# Designing a Minibinder Against the Transcriptional Regulator BetI

The target is BetI, an HTH-type transcriptional regulator from Mycobacteriales.

Target sequence: MRSIADDRTTRARVRDTAIEVFARDGFAATVRTIADAAGVSPGLVIHHFGSKEKLRAECDAQVLRRTREANEAGLETTAGAHAFGGFLAKLESIDDDGPRIVYLIRSLQAGGEMARELLEHLAEDAEATFRGGVMAGTIRPSRDEAARARYMVAQSMGALLVDVVMHPPPDWSDAGAILRSYVERVMVPATELAVHGVMADESLLDTVIAYTGERSDGESERGERSDGESERGERSDGESDRGERSDGEPRSRGPS

Starting binder, 63 residues: SNNFLLKIFFGLYLLFEYASGGNPYFIKWYRLQLKVKRDPDDEEAREELEEAERELREDAARR

The two are predicted to dock like this:
């Protein structure tokens, strides 16, 4: 006698097995391979999910949900602990959630809607982390906090994907080995760049900011000239200086 | 020795650990900003978030 509860348990077991198989073998893995690993027929897999694409969509949703849960659990674990102690504990326990982590790597490789949703969530989390760090005094402020956070996510995920290409994992089912090998190759240089940067001179940043027309004249000349006065109309006070000849009043460039 | 095992990692989890430093004011602020993101109309959470921001900045200024 099979109940609705037994069907939900079987369905969840097949989904969770599929997550492991997709992580190990990639998204080209067949329904037959998933069925064999779950101890069911391929027909039962199709009965529960309809298609491999729908099964993959449910795997994606489950992995995203568990990623959010793990981030929240990490908050509880690290409260009151030293930062490196919390990090080390997560590294030592990575195999407890290894399939989820490898699945995320596969998802980034494949691209598509899941990859985009994951990257947006990572960018939001990174932005909050940077803003909190700025308030706490551990992170330097940025000219554009959202853009810096997005770029840091792009750098971090891009480096991981390139590393997987350059050093293909011999065993995708061993998330701990994959991440440890990656960390050993990149941790020191990535930290050096984050702490020091590479340029001895800050002037290129000023040049790039000026070239992009970040706030001022490029935007005005493209759109229209205001002016007026709208409330914002900037009315800037500095201009009230009085009839000078050098009309290009500067809102000159920011110094260093 | 232990520094070999403590290799610095630039992943997003390590970024969070570094930025927070285990600071309880950071953690309180971080939880509240998540709460507000999930329910932007929760006025009580918004007020708590503003206070948590002040507390975090004040703690940093005392360092």
């Amino acid at each position: 006698m099979r109940s609705i509860a037994d069907d939900r348990t079987t369905r969840a077991r097949v989904r969770d097995t599929a997550i492991e198989v997709f992580a190990r073998d990639g998204f080209a893995a067949t329904v037959r391979t998933i069925a064999d690993a779950a101890g069911v027929s391929p027909g039962l897999v199709i009965h529960h999910f309809g298609s491999k694409e729908k099964l993959r969509a449910e795997c994606d949703a489950q992995v995203l949900r568990r990623t959010r849960e793990a981030n929240e659990a990490g908050l509880e674990t690290t409260a009151g602990a030293h930062a490196f102690g919390g990090f080390l504990a997560k590294l030592e326990s990575i195999d407890d959630d290894g399939p989820r982590i490898v699945y995320l790597i596969r998802s980034l490789q494949a691209g598509g809607e899941m990859a985009r949703e994951l990257l947006e969530h990572l960018a939001e989390d990174a932005e909050a982390t940077f803003r909190g760090g700025v308030m706490a005094g551990t992170i330097r402020p940025s000219r554009d906090e959202a853009a810096r956070a997005r770029y840091m996510v792009a750098q971090s995920m891009g480096a991981l994907l390139v590393d997987v290409v350059m050093h293909p994992p011999p065993d995708w089912s061993d998330a701990g080995a994959i991440l440890r090998s990656y960390v050993e190759r990149v941790m020191v240089p990535a930290t050096e760049l984050a702490v020091h940067g590479v340029m001895a001179d800050e002037s290129l940043l000023d040049t790039v900011i000026a070239y992009t027309g970040e706030r001022s004249d490029g935007e005005s000349e493209r759109g229209e000239r205001s002016d007026g006065e709208s409330e914002r109309g900037e009315r800037s006070d500095g201009e009230s200086d009085r009839g000078e000849r050098s009309d290009g009043e500067p809102r000159s460039r920011g110094p260093s | 020795s232990n520094n070999f095992l403590l290799k610095i990692f630039f992943g997003l989890y390590l970024l969070f650990e570094y930025a927070s430093g285990g600071n309880p004011y950071f953690i309180k602020w971080y939880r509240l900003q998540l709460k507000v993101k999930r329910d932007p109309d929760d006025e009580e959470a918004r007020e708590e978030l503003e206070e948590a921001e002040r507390e975090l900045r004040e703690d940093a200024a005392r360092r």

Every structure, contact and change in binding described here was computed, and none was measured in a laboratory.

## 1. Tyr18→Ile with Ala60→Glu

The first variant carried two swaps on the starting design. Tyr18, in the binder's first helix, lay against the target's Thr138 and Ile139. Ala60, in the third helix, rested on the target's Ala136. The variant exchanged an aromatic ring for a branched aliphatic chain and a small neutral residue for a charged one.

Once Tyr18→Ile and Ala60→Glu were made, the predicted interaction with the target was severely undermined, so the starting design remained the parent sequence. The model found no dependable placement for the variant, which leaves no new contacts to compare. Glu60 would have brought a charge to the nonpolar Ala136, a plausible source of trouble, but the two swaps were not separated.

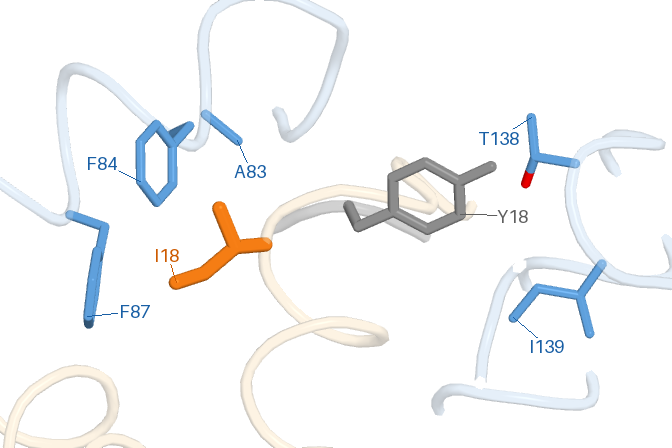
Close-up of Tyr18→Ile, with the old side chain in gray, the new one in orange and the target's Ala83, Phe84, Phe87, Thr138 and Ile139 in blue. Each close-up shows one of several predicted models, with close polar atoms joined by dashes; the text counts only contacts that most of the models share.

## 2. Phe26→Tyr with Leu56→Phe

Phe26, in the binder's second helix, sat on the target's Gly132. Leu56, in the third helix, covered the target's Met135 and Ala136. One swap added a hydroxyl to a ring, and the other replaced an aliphatic side chain with an aromatic one.

As far as binding the target goes, this pair was predicted to be strongly detrimental, and the parent sequence was unchanged. Again the model could not place the binder reliably. Phe26→Tyr adds polarity and Leu56→Phe adds bulk, and either might have disturbed the packing; the result does not say which.

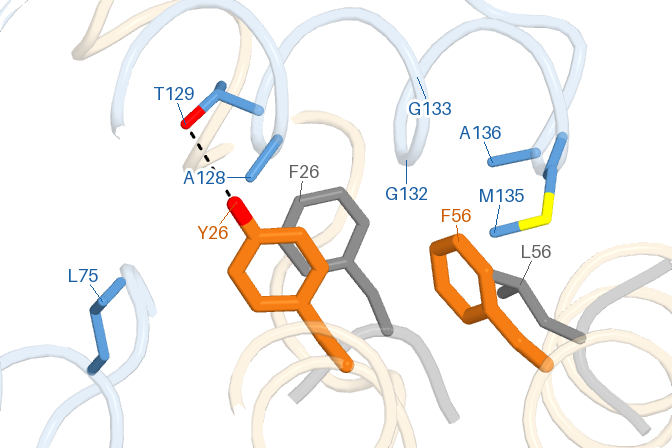
Close-up of Phe26→Tyr and Leu56→Phe with the target's Leu75, Ala128, Thr129, Gly132, Gly133, Met135 and Ala136.

## 3. Tyr13→Lys with Ala19→Phe

Both positions lie in the binder's first helix. Tyr13 only grazed the target's Lys90. Ala19 did more: its backbone hydrogen-bonded to the target's Thr138, and its side chain met Ile139.

With Tyr13→Lys and Ala19→Phe swapped in, the binder ended up, by prediction, a weaker binder, and the parent sequence was kept. Lys13 gained a salt bridge to the target's Asp125 and lay against Ala126, Thr129 and Phe130. Phe19, however, turned to the target's Phe84, giving up both earlier contacts. The whole binder shifted, and Leu15, Phe16 and Glu17 lost contacts with the target's Phe130, Leu75 and Ala83. Phe19 is much larger than alanine and may have forced part of that movement.

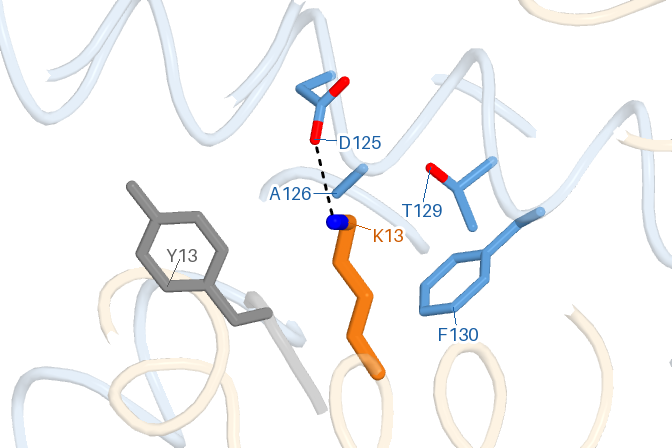
Close-up of Tyr13→Lys, the old binder laid onto the new pose, with the target's Asp125, Ala126, Thr129 and Phe130.

## 4. Tyr30→Phe with Leu56→Val

Tyr30, in the binder's second helix, lay on the target's Leu75 and Ala128. Leu56 still covered Met135 and Ala136. Both swaps were conservative: one removed a hydroxyl, the other shortened an aliphatic chain.

Tyr30→Phe and Leu56→Val left the binder's predicted hold on the target looser than the parent sequence's, so neither was carried forward. Phe30 and Val56 touched the same target residues as their predecessors. The binder shifted, though, and its Trp29 lost contact with the target's Arg131. Valine's smaller surface may have filled the space beside Met135 less well, but the contacts alone do not settle the matter.

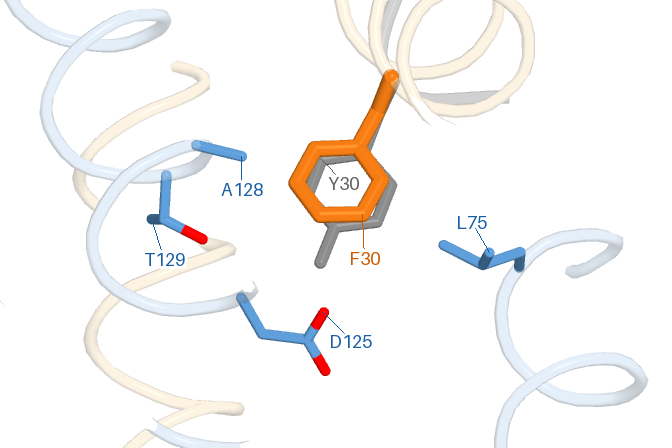
Close-up of Tyr30→Phe with the target's Leu75, Asp125, Ala128 and Thr129.

## 5. Leu15→Lys with Arg57→Gln

Leu15, in the first helix, packed against the target's Phe130. Arg57, in the third, lay along the target's Met135. The variant placed a positive charge at the first position and removed one at the second.

Leu15→Lys and Arg57→Gln, compared with the parent sequence, were predicted to reduce affinity for the target, and the parent stood. Lys15 still reached Phe130 and added Met152, while Gln57 kept its place on Met135. Elsewhere, the binder's Tyr18 lost Thr138 and Ile139, and Trp29 lost Arg131. A charged lysine is poorly matched to nonpolar Phe130 and Met152, which may account for some of the loss.

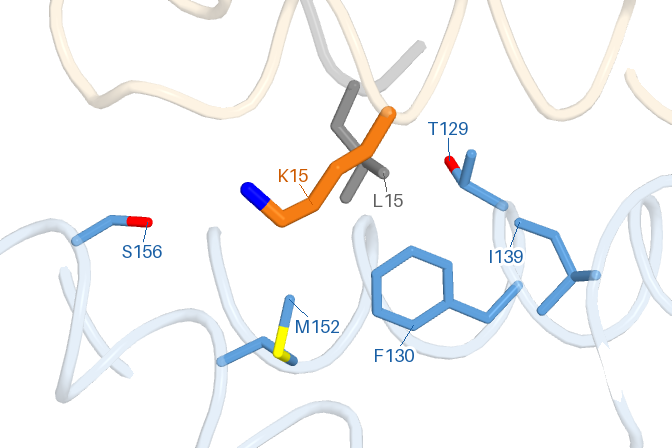
Close-up of Leu15→Lys with the target's Thr129, Phe130, Ile139, Met152 and Ser156.

## 6. Lys7→Met with Tyr18→Pro

Lys7, in the loop before the first helix, had no lasting contact with the target. Tyr18 lay against the target's Thr138 and Ile139. This variant made position 7 nonpolar and replaced the ring at 18 with a compact proline.

Predicted binding to the target, given Lys7→Met and Tyr18→Pro, dropped, and the parent sequence stayed in place. Met7 found no lasting partner either. Pro18 lost both of tyrosine's contacts and merely brushed the target's Ala83. The pose moved, bringing the binder's Ile27 onto Ala79. Proline is much smaller than tyrosine, so the lost surface at position 18 is a likely contributor.

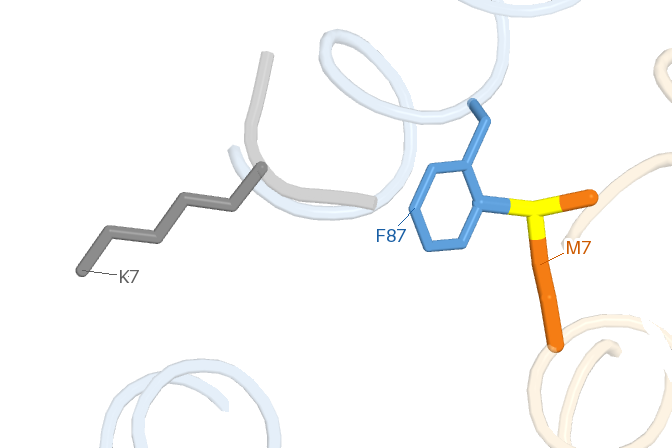
Close-up of Lys7→Met, the old binder laid onto the new pose, with the target's Phe87.

## 7. Leu14→Trp with Leu34→Trp

Both leucines sat at the edge of contact: Leu14, in the first helix, near the target's Phe84, and Leu34, in the second, near the target's Leu75. Each was exchanged for the largest aromatic side chain.

Once Leu14→Trp and Leu34→Trp were made, the predicted interaction with the target was preserved much as in the parent sequence, which was retained. Trp14 now packed on Phe84 and Met187, and Trp34 on Glu124 and Asp125. These added contacts brought no clear predicted gain, and the structure does not show what offset them.

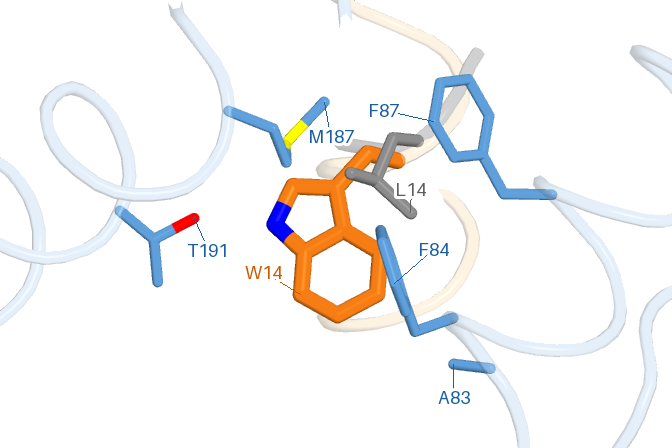
Close-up of Leu14→Trp with the target's Ala83, Phe84, Phe87, Met187 and Thr191.

## 8. Lys7→Met with Gln33→Tyr

Lys7→Met returned with a different companion. Lys7 was idle in the parent sequence, and Gln33, in the second helix, only skimmed the target's Ala128. Tyrosine offered a ring and a hydroxyl in place of the amide.

As far as binding the target goes, this pair was predicted to be beneficial, and the variant became the new parent sequence. Met7 settled among the target's Phe87, Lys90, Leu91 and Ile94. Tyr33 packed on Asp125 and Ala128, with side-chain hydrogen bonds to Asp125 and to the backbone of Glu124. The pose shifted, bringing the binder's Ile8 onto Ile101 and Leu104, and Phe9 onto Leu108. Methionine's nonpolar chain suits that largely greasy pocket, though the gain cannot be divided between the swaps.

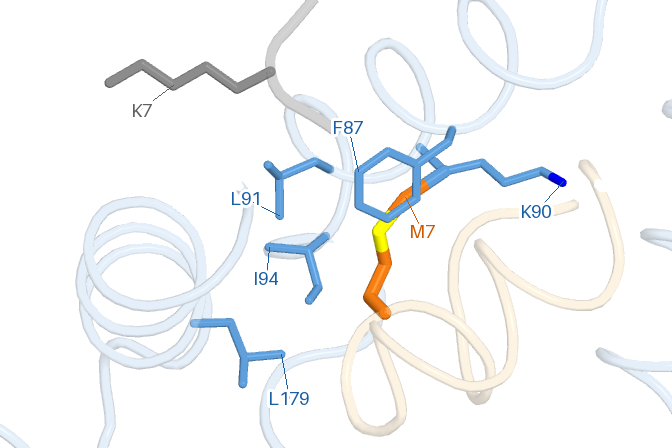
Close-up of Lys7→Met, the old binder laid onto the new pose, with the target's Phe87, Lys90, Leu91, Ile94 and Leu179.

## 9. Phe26→Ile with Leu56→Tyr

Phe26 still lay on the target's Gly132, and Leu56 on Met135 and Ala136. This variant took the aromatic ring away from position 26 and put one, with a hydroxyl, at position 56.

With Phe26→Ile and Leu56→Tyr swapped in, the binder ended up, by prediction, a far weaker binder, so the parent sequence was not replaced. No trustworthy pose emerged, and the fate of the individual contacts is unknown. Isoleucine lacks the flat ring that phenylalanine offered to Gly132, which may matter, but Leu56→Tyr could equally have been responsible.

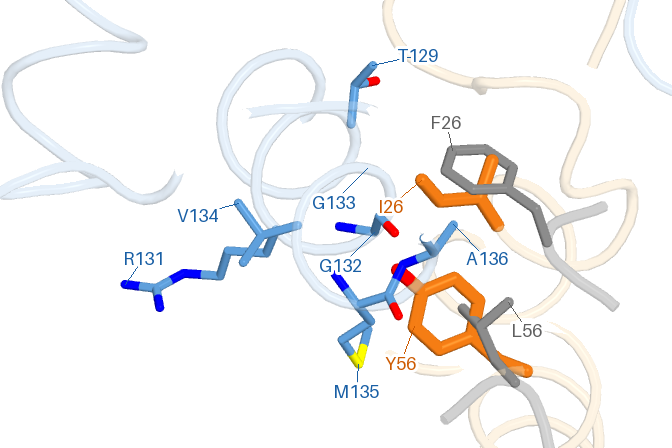
Close-up of Leu56→Tyr and Phe26→Ile, the variant laid onto the earlier design's pose, with the target's Thr129, Arg131, Gly132, Gly133, Val134, Met135 and Ala136.

## 10. Phe4→Leu with Met7→Lys

Both residues belong to the loop before the first helix. Phe4 packed on the target's Asp97 and Arg100, and Met7 on Phe87, Lys90, Leu91 and Ile94. The second swap restored the original lysine.

Phe4→Leu and Met7→Lys left the predicted hold of the binder on the target about as it was, and the parent sequence was kept. Leu4 moved to Lys90, while Lys7 hydrogen-bonded to the target's Asn71. In the shifted pose, the binder's Tyr33 lost its hydrogen bonds to Glu124 and Asp125, but Trp29 regained Arg131 and Leu5 reached Ile94. Lysine's polar contact may have partly compensated for methionine's lost nonpolar ones.

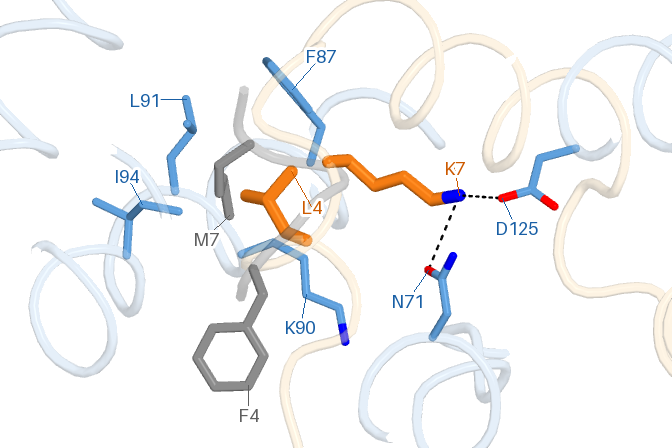
Close-up of Phe4→Leu and Met7→Lys, the old binder laid onto the new pose, with the target's Asn71, Phe87, Lys90, Leu91, Ile94 and Asp125.

## 11. Ile27→Lys with Arg31→Lys

In the second helix, Ile27 lightly touched the target's Leu75 and Thr78, while the side chain of Arg31 hydrogen-bonded to the backbone of Leu75. One swap introduced a positive charge; the other preserved one.

Ile27→Lys and Arg31→Lys, compared with the parent sequence, were predicted to reduce affinity for the target, and both were set aside. Lys27 kept the same light touch. Lys31 lost the hydrogen bond and only grazed Leu75 and Glu76. Nearby, the binder's Tyr33 lost Asp125, and Lys37 lost its hydrogen bond to the target's His121. Keeping the charge at position 31 did not keep the hydrogen bond, a loss that probably contributed.

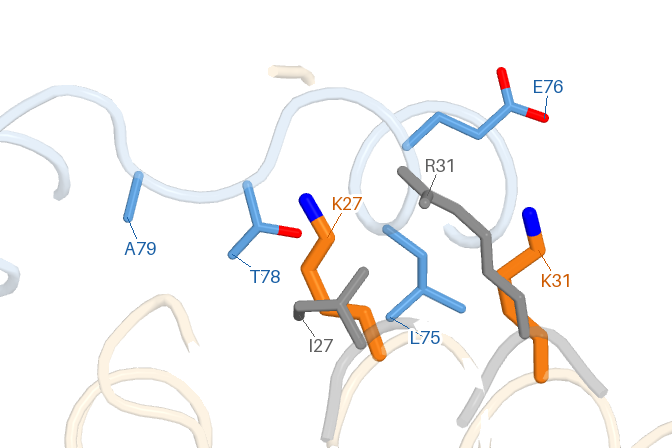
Close-up of Ile27→Lys and Arg31→Lys with the target's Leu75, Glu76, Thr78 and Ala79.

## 12. Glu53→Asn with Arg57→Glu

Glu53 and Arg57, both in the third helix, rested against the target's Met135. The variant removed the negative charge at 53 and reversed the charge at 57.

Predicted binding to the target, given Glu53→Asn and Arg57→Glu, dropped steeply, leaving the parent sequence as before. The model offered no reliable pose. Since both original residues touched only an uncharged methionine, the known contacts do not explain so large a loss.

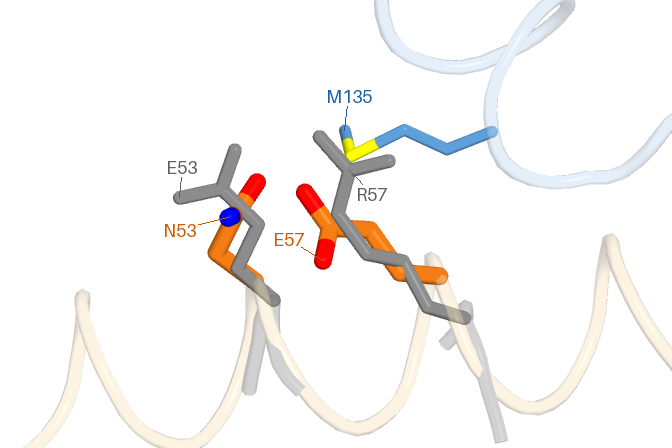
Close-up of Glu53→Asn and Arg57→Glu, the variant laid onto the earlier design's pose, with the target's Met135.

## 13. Phe4→Lys with Phe26→Trp

Phe4, in the opening loop, packed on the target's Asp97 and Arg100. Phe26, in the second helix, packed on Gly132. The first became a charged chain, the second a larger ring.

Once Phe4→Lys and Phe26→Trp were made, the predicted interaction with the target was badly undermined, and the parent sequence held its place. With no dependable pose, neither new side chain could be assigned a contact. Tryptophan's extra bulk may have been hard to accommodate near Gly132, but Phe4→Lys also remains a possible cause.

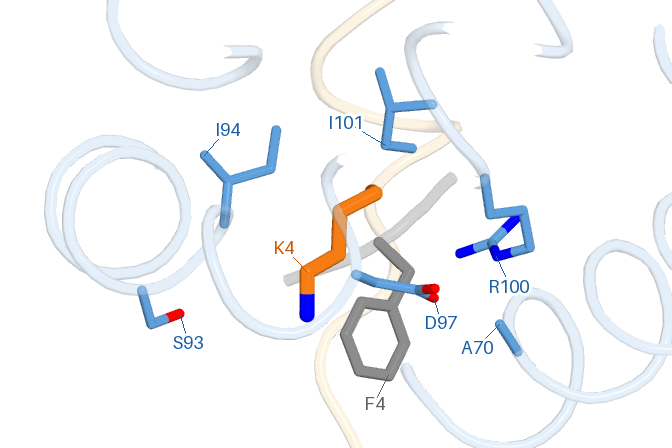
Close-up of Phe4→Lys with the target's Ala70, Ser93, Ile94, Asp97, Arg100 and Ile101.

## 14. Asn23→Ser with Glu53→Ala

Asn23, in the loop between the first two helices, barely met the target's Ala136. Glu53, in the third helix, packed on Met135. Both swaps shortened the side chain.

As far as binding the target goes, this pair was predicted to be strongly detrimental, and the parent sequence carried on unaltered. The model again lacked a confident placement. Alanine would offer Met135 less surface than glutamate, but that modest difference hardly explains the scale of the loss.

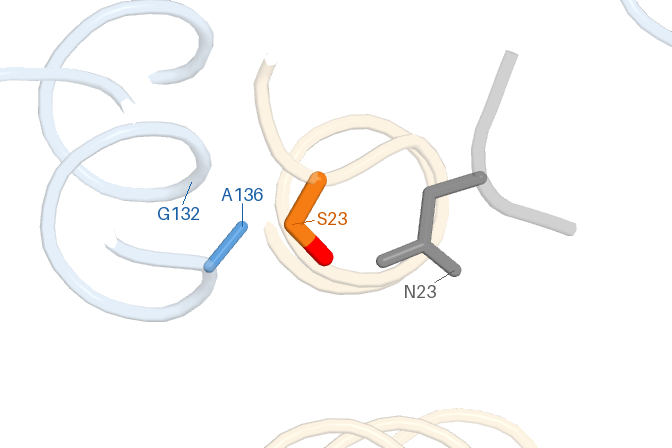
Close-up of Asn23→Ser, the variant laid onto the earlier design's pose, with the target's Gly132 and Ala136.

## 15. Asn3→Phe with Trp29→Phe

Asn3, in the opening loop, skirted the target's Lys90, Ser93 and Ile94. Trp29, in the second helix, packed on Ala128, Gly132 and Met135. The variant placed phenylalanine at both positions.

With Asn3→Phe and Trp29→Phe swapped in, the binder ended up, by prediction, a stronger binder, and it became the parent sequence. Phe3 packed firmly on Lys90. Phe29 kept Gly132 and Met135 and exchanged Ala128 for Arg131. The binder's Leu12, Phe16 and Tyr30 gained Met152, Thr78 and Thr129, while Tyr33 lost its hydrogen bonds to Glu124 and Asp125. Phenylalanine's larger nonpolar surface at position 3 may have helped, but the swaps were not tested apart.

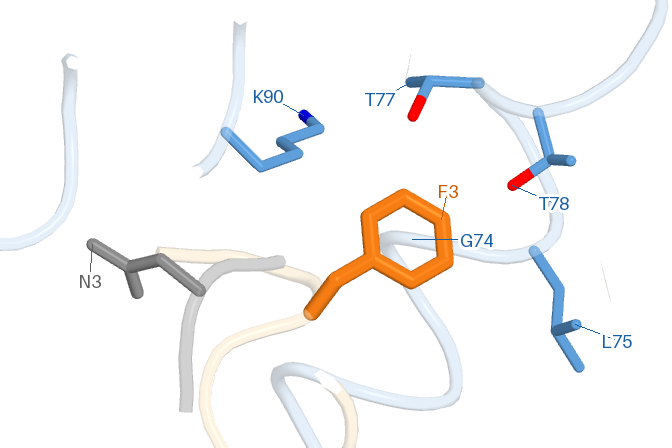
Close-up of Asn3→Phe, the old binder laid onto the new pose, with the target's Gly74, Leu75, Thr77, Thr78 and Lys90.

## 16. Gly11→Pro with Leu14→Met

Both residues lie in the first helix. Gly11 barely touched the target's Ser156, and Leu14 packed on Phe84 and Phe87. One swap added a compact ring, the other a longer, more flexible chain.

Gly11→Pro and Leu14→Met left the predicted hold of the binder on the target tighter than before, and the variant became the parent sequence. Pro11 packed on the target's Ala190, and Met14 on Ala83 and Phe84. Phe3 gained Ile101 and Leu179, plus a hydrogen bond from its backbone to Arg100. Proline supplies nonpolar surface that glycine lacks, a likely part of the gain.

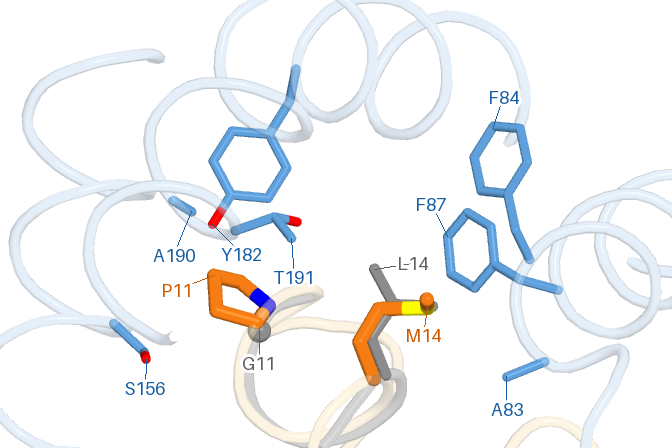
Close-up of Leu14→Met and Gly11→Pro with the target's Ala83, Phe84, Phe87, Ser156, Tyr182, Ala190 and Thr191.

## 17. Met7→Lys with Met14→Phe

Met7, in the opening loop, packed on the target's Phe87 and Lys90. Met14, in the first helix, packed on Ala83 and Phe84. The variant again restored lysine at 7 and tried an aromatic ring at 14.

Met7→Lys and Met14→Phe, compared with the parent sequence, were predicted to reduce affinity for the target, and the parent was retained. Lys7 kept only Lys90, while Phe14 held both of methionine's contacts. The pose shifted, and Phe3 lost Leu91, Ile94 and its backbone hydrogen bond to Arg100. Placing Lys7 beside the target's Lys90 sets two positive charges close together, which may have cost something.

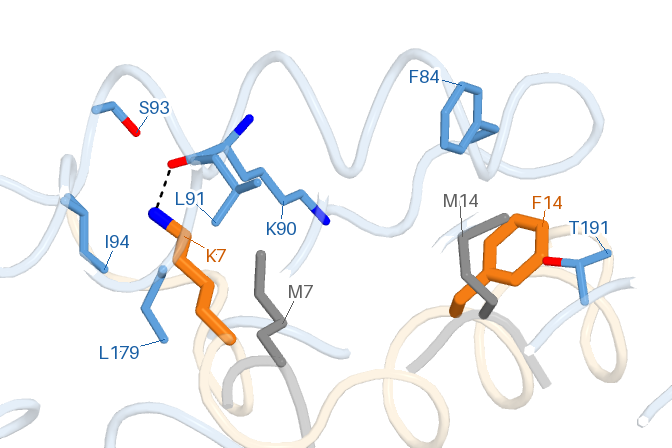
Close-up of Met7→Lys and Met14→Phe with the target's Phe84, Lys90, Leu91, Ser93, Ile94, Leu179 and Thr191.

## The final design

The best design was the parent sequence that entered the last comparison. It carries Asn3→Phe, Lys7→Met, Gly11→Pro, Leu14→Met, Trp29→Phe and Gln33→Tyr, and is predicted to bind far better than the starting design.

Final binder: SNFFLLMIFFPLYMLFEYASGGNPYFIKFYRLYLKVKRDPDDEEAREELEEAERELREDAARR

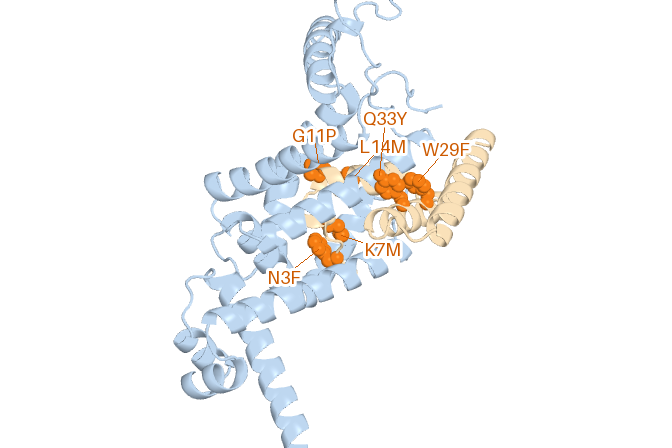
The whole final complex, with the target in pale blue, the binder in pale orange and the side chains that differ from the start as orange spheres.

## What BetI wants from a binder

The predictions favor a nonpolar opening segment. In the final design, the binder's Phe3, Ile8 and Phe9 cover a greasy surface that includes the target's Leu91, Ile94, Ile101, Leu104 and Leu108. Met7 fits beside Phe87 and Lys90, but its value is uncertain: it appeared in both a weaker and a stronger variant, and reverting it to lysine was neutral once and unfavorable once, always alongside another swap.

Along the first helix, Leu15 suits the target's Phe130, and Tyr18 suits Thr138 and Ile139. Lysine at 15, and isoleucine or proline at 18, appeared only in weaker variants. Ala19 is best left small. Position 14 is more tolerant, accepting tryptophan without clear predicted loss and methionine within a stronger variant.

In the second helix, Phe26 deserves the most caution. Tyrosine, isoleucine and tryptophan there all coincided with large predicted losses, though never alone. Phe29 works against Gly132 and Met135. Around these, polar and charged residues meet suitable partners: Tyr33 hydrogen-bonds to the target's Glu127 and Arg131, Arg31 pairs with Glu72, Lys37 with Glu127, and Arg38 with Glu124 and Asp125.

In the third helix, the predictions favor keeping Leu56 against Met135 and Ala136, since phenylalanine, valine and tyrosine all appeared in weaker variants. Glu53 and Arg57 also merit keeping, although their contacts do not fully explain why.

The broad advice is to match nonpolar side chains to the greasy surface, place positive charges opposite the target's acidic residues, and avoid new charges at nonpolar contacts. Added contacts alone are a poor guide: the paired tryptophans gained several without a clear predicted benefit.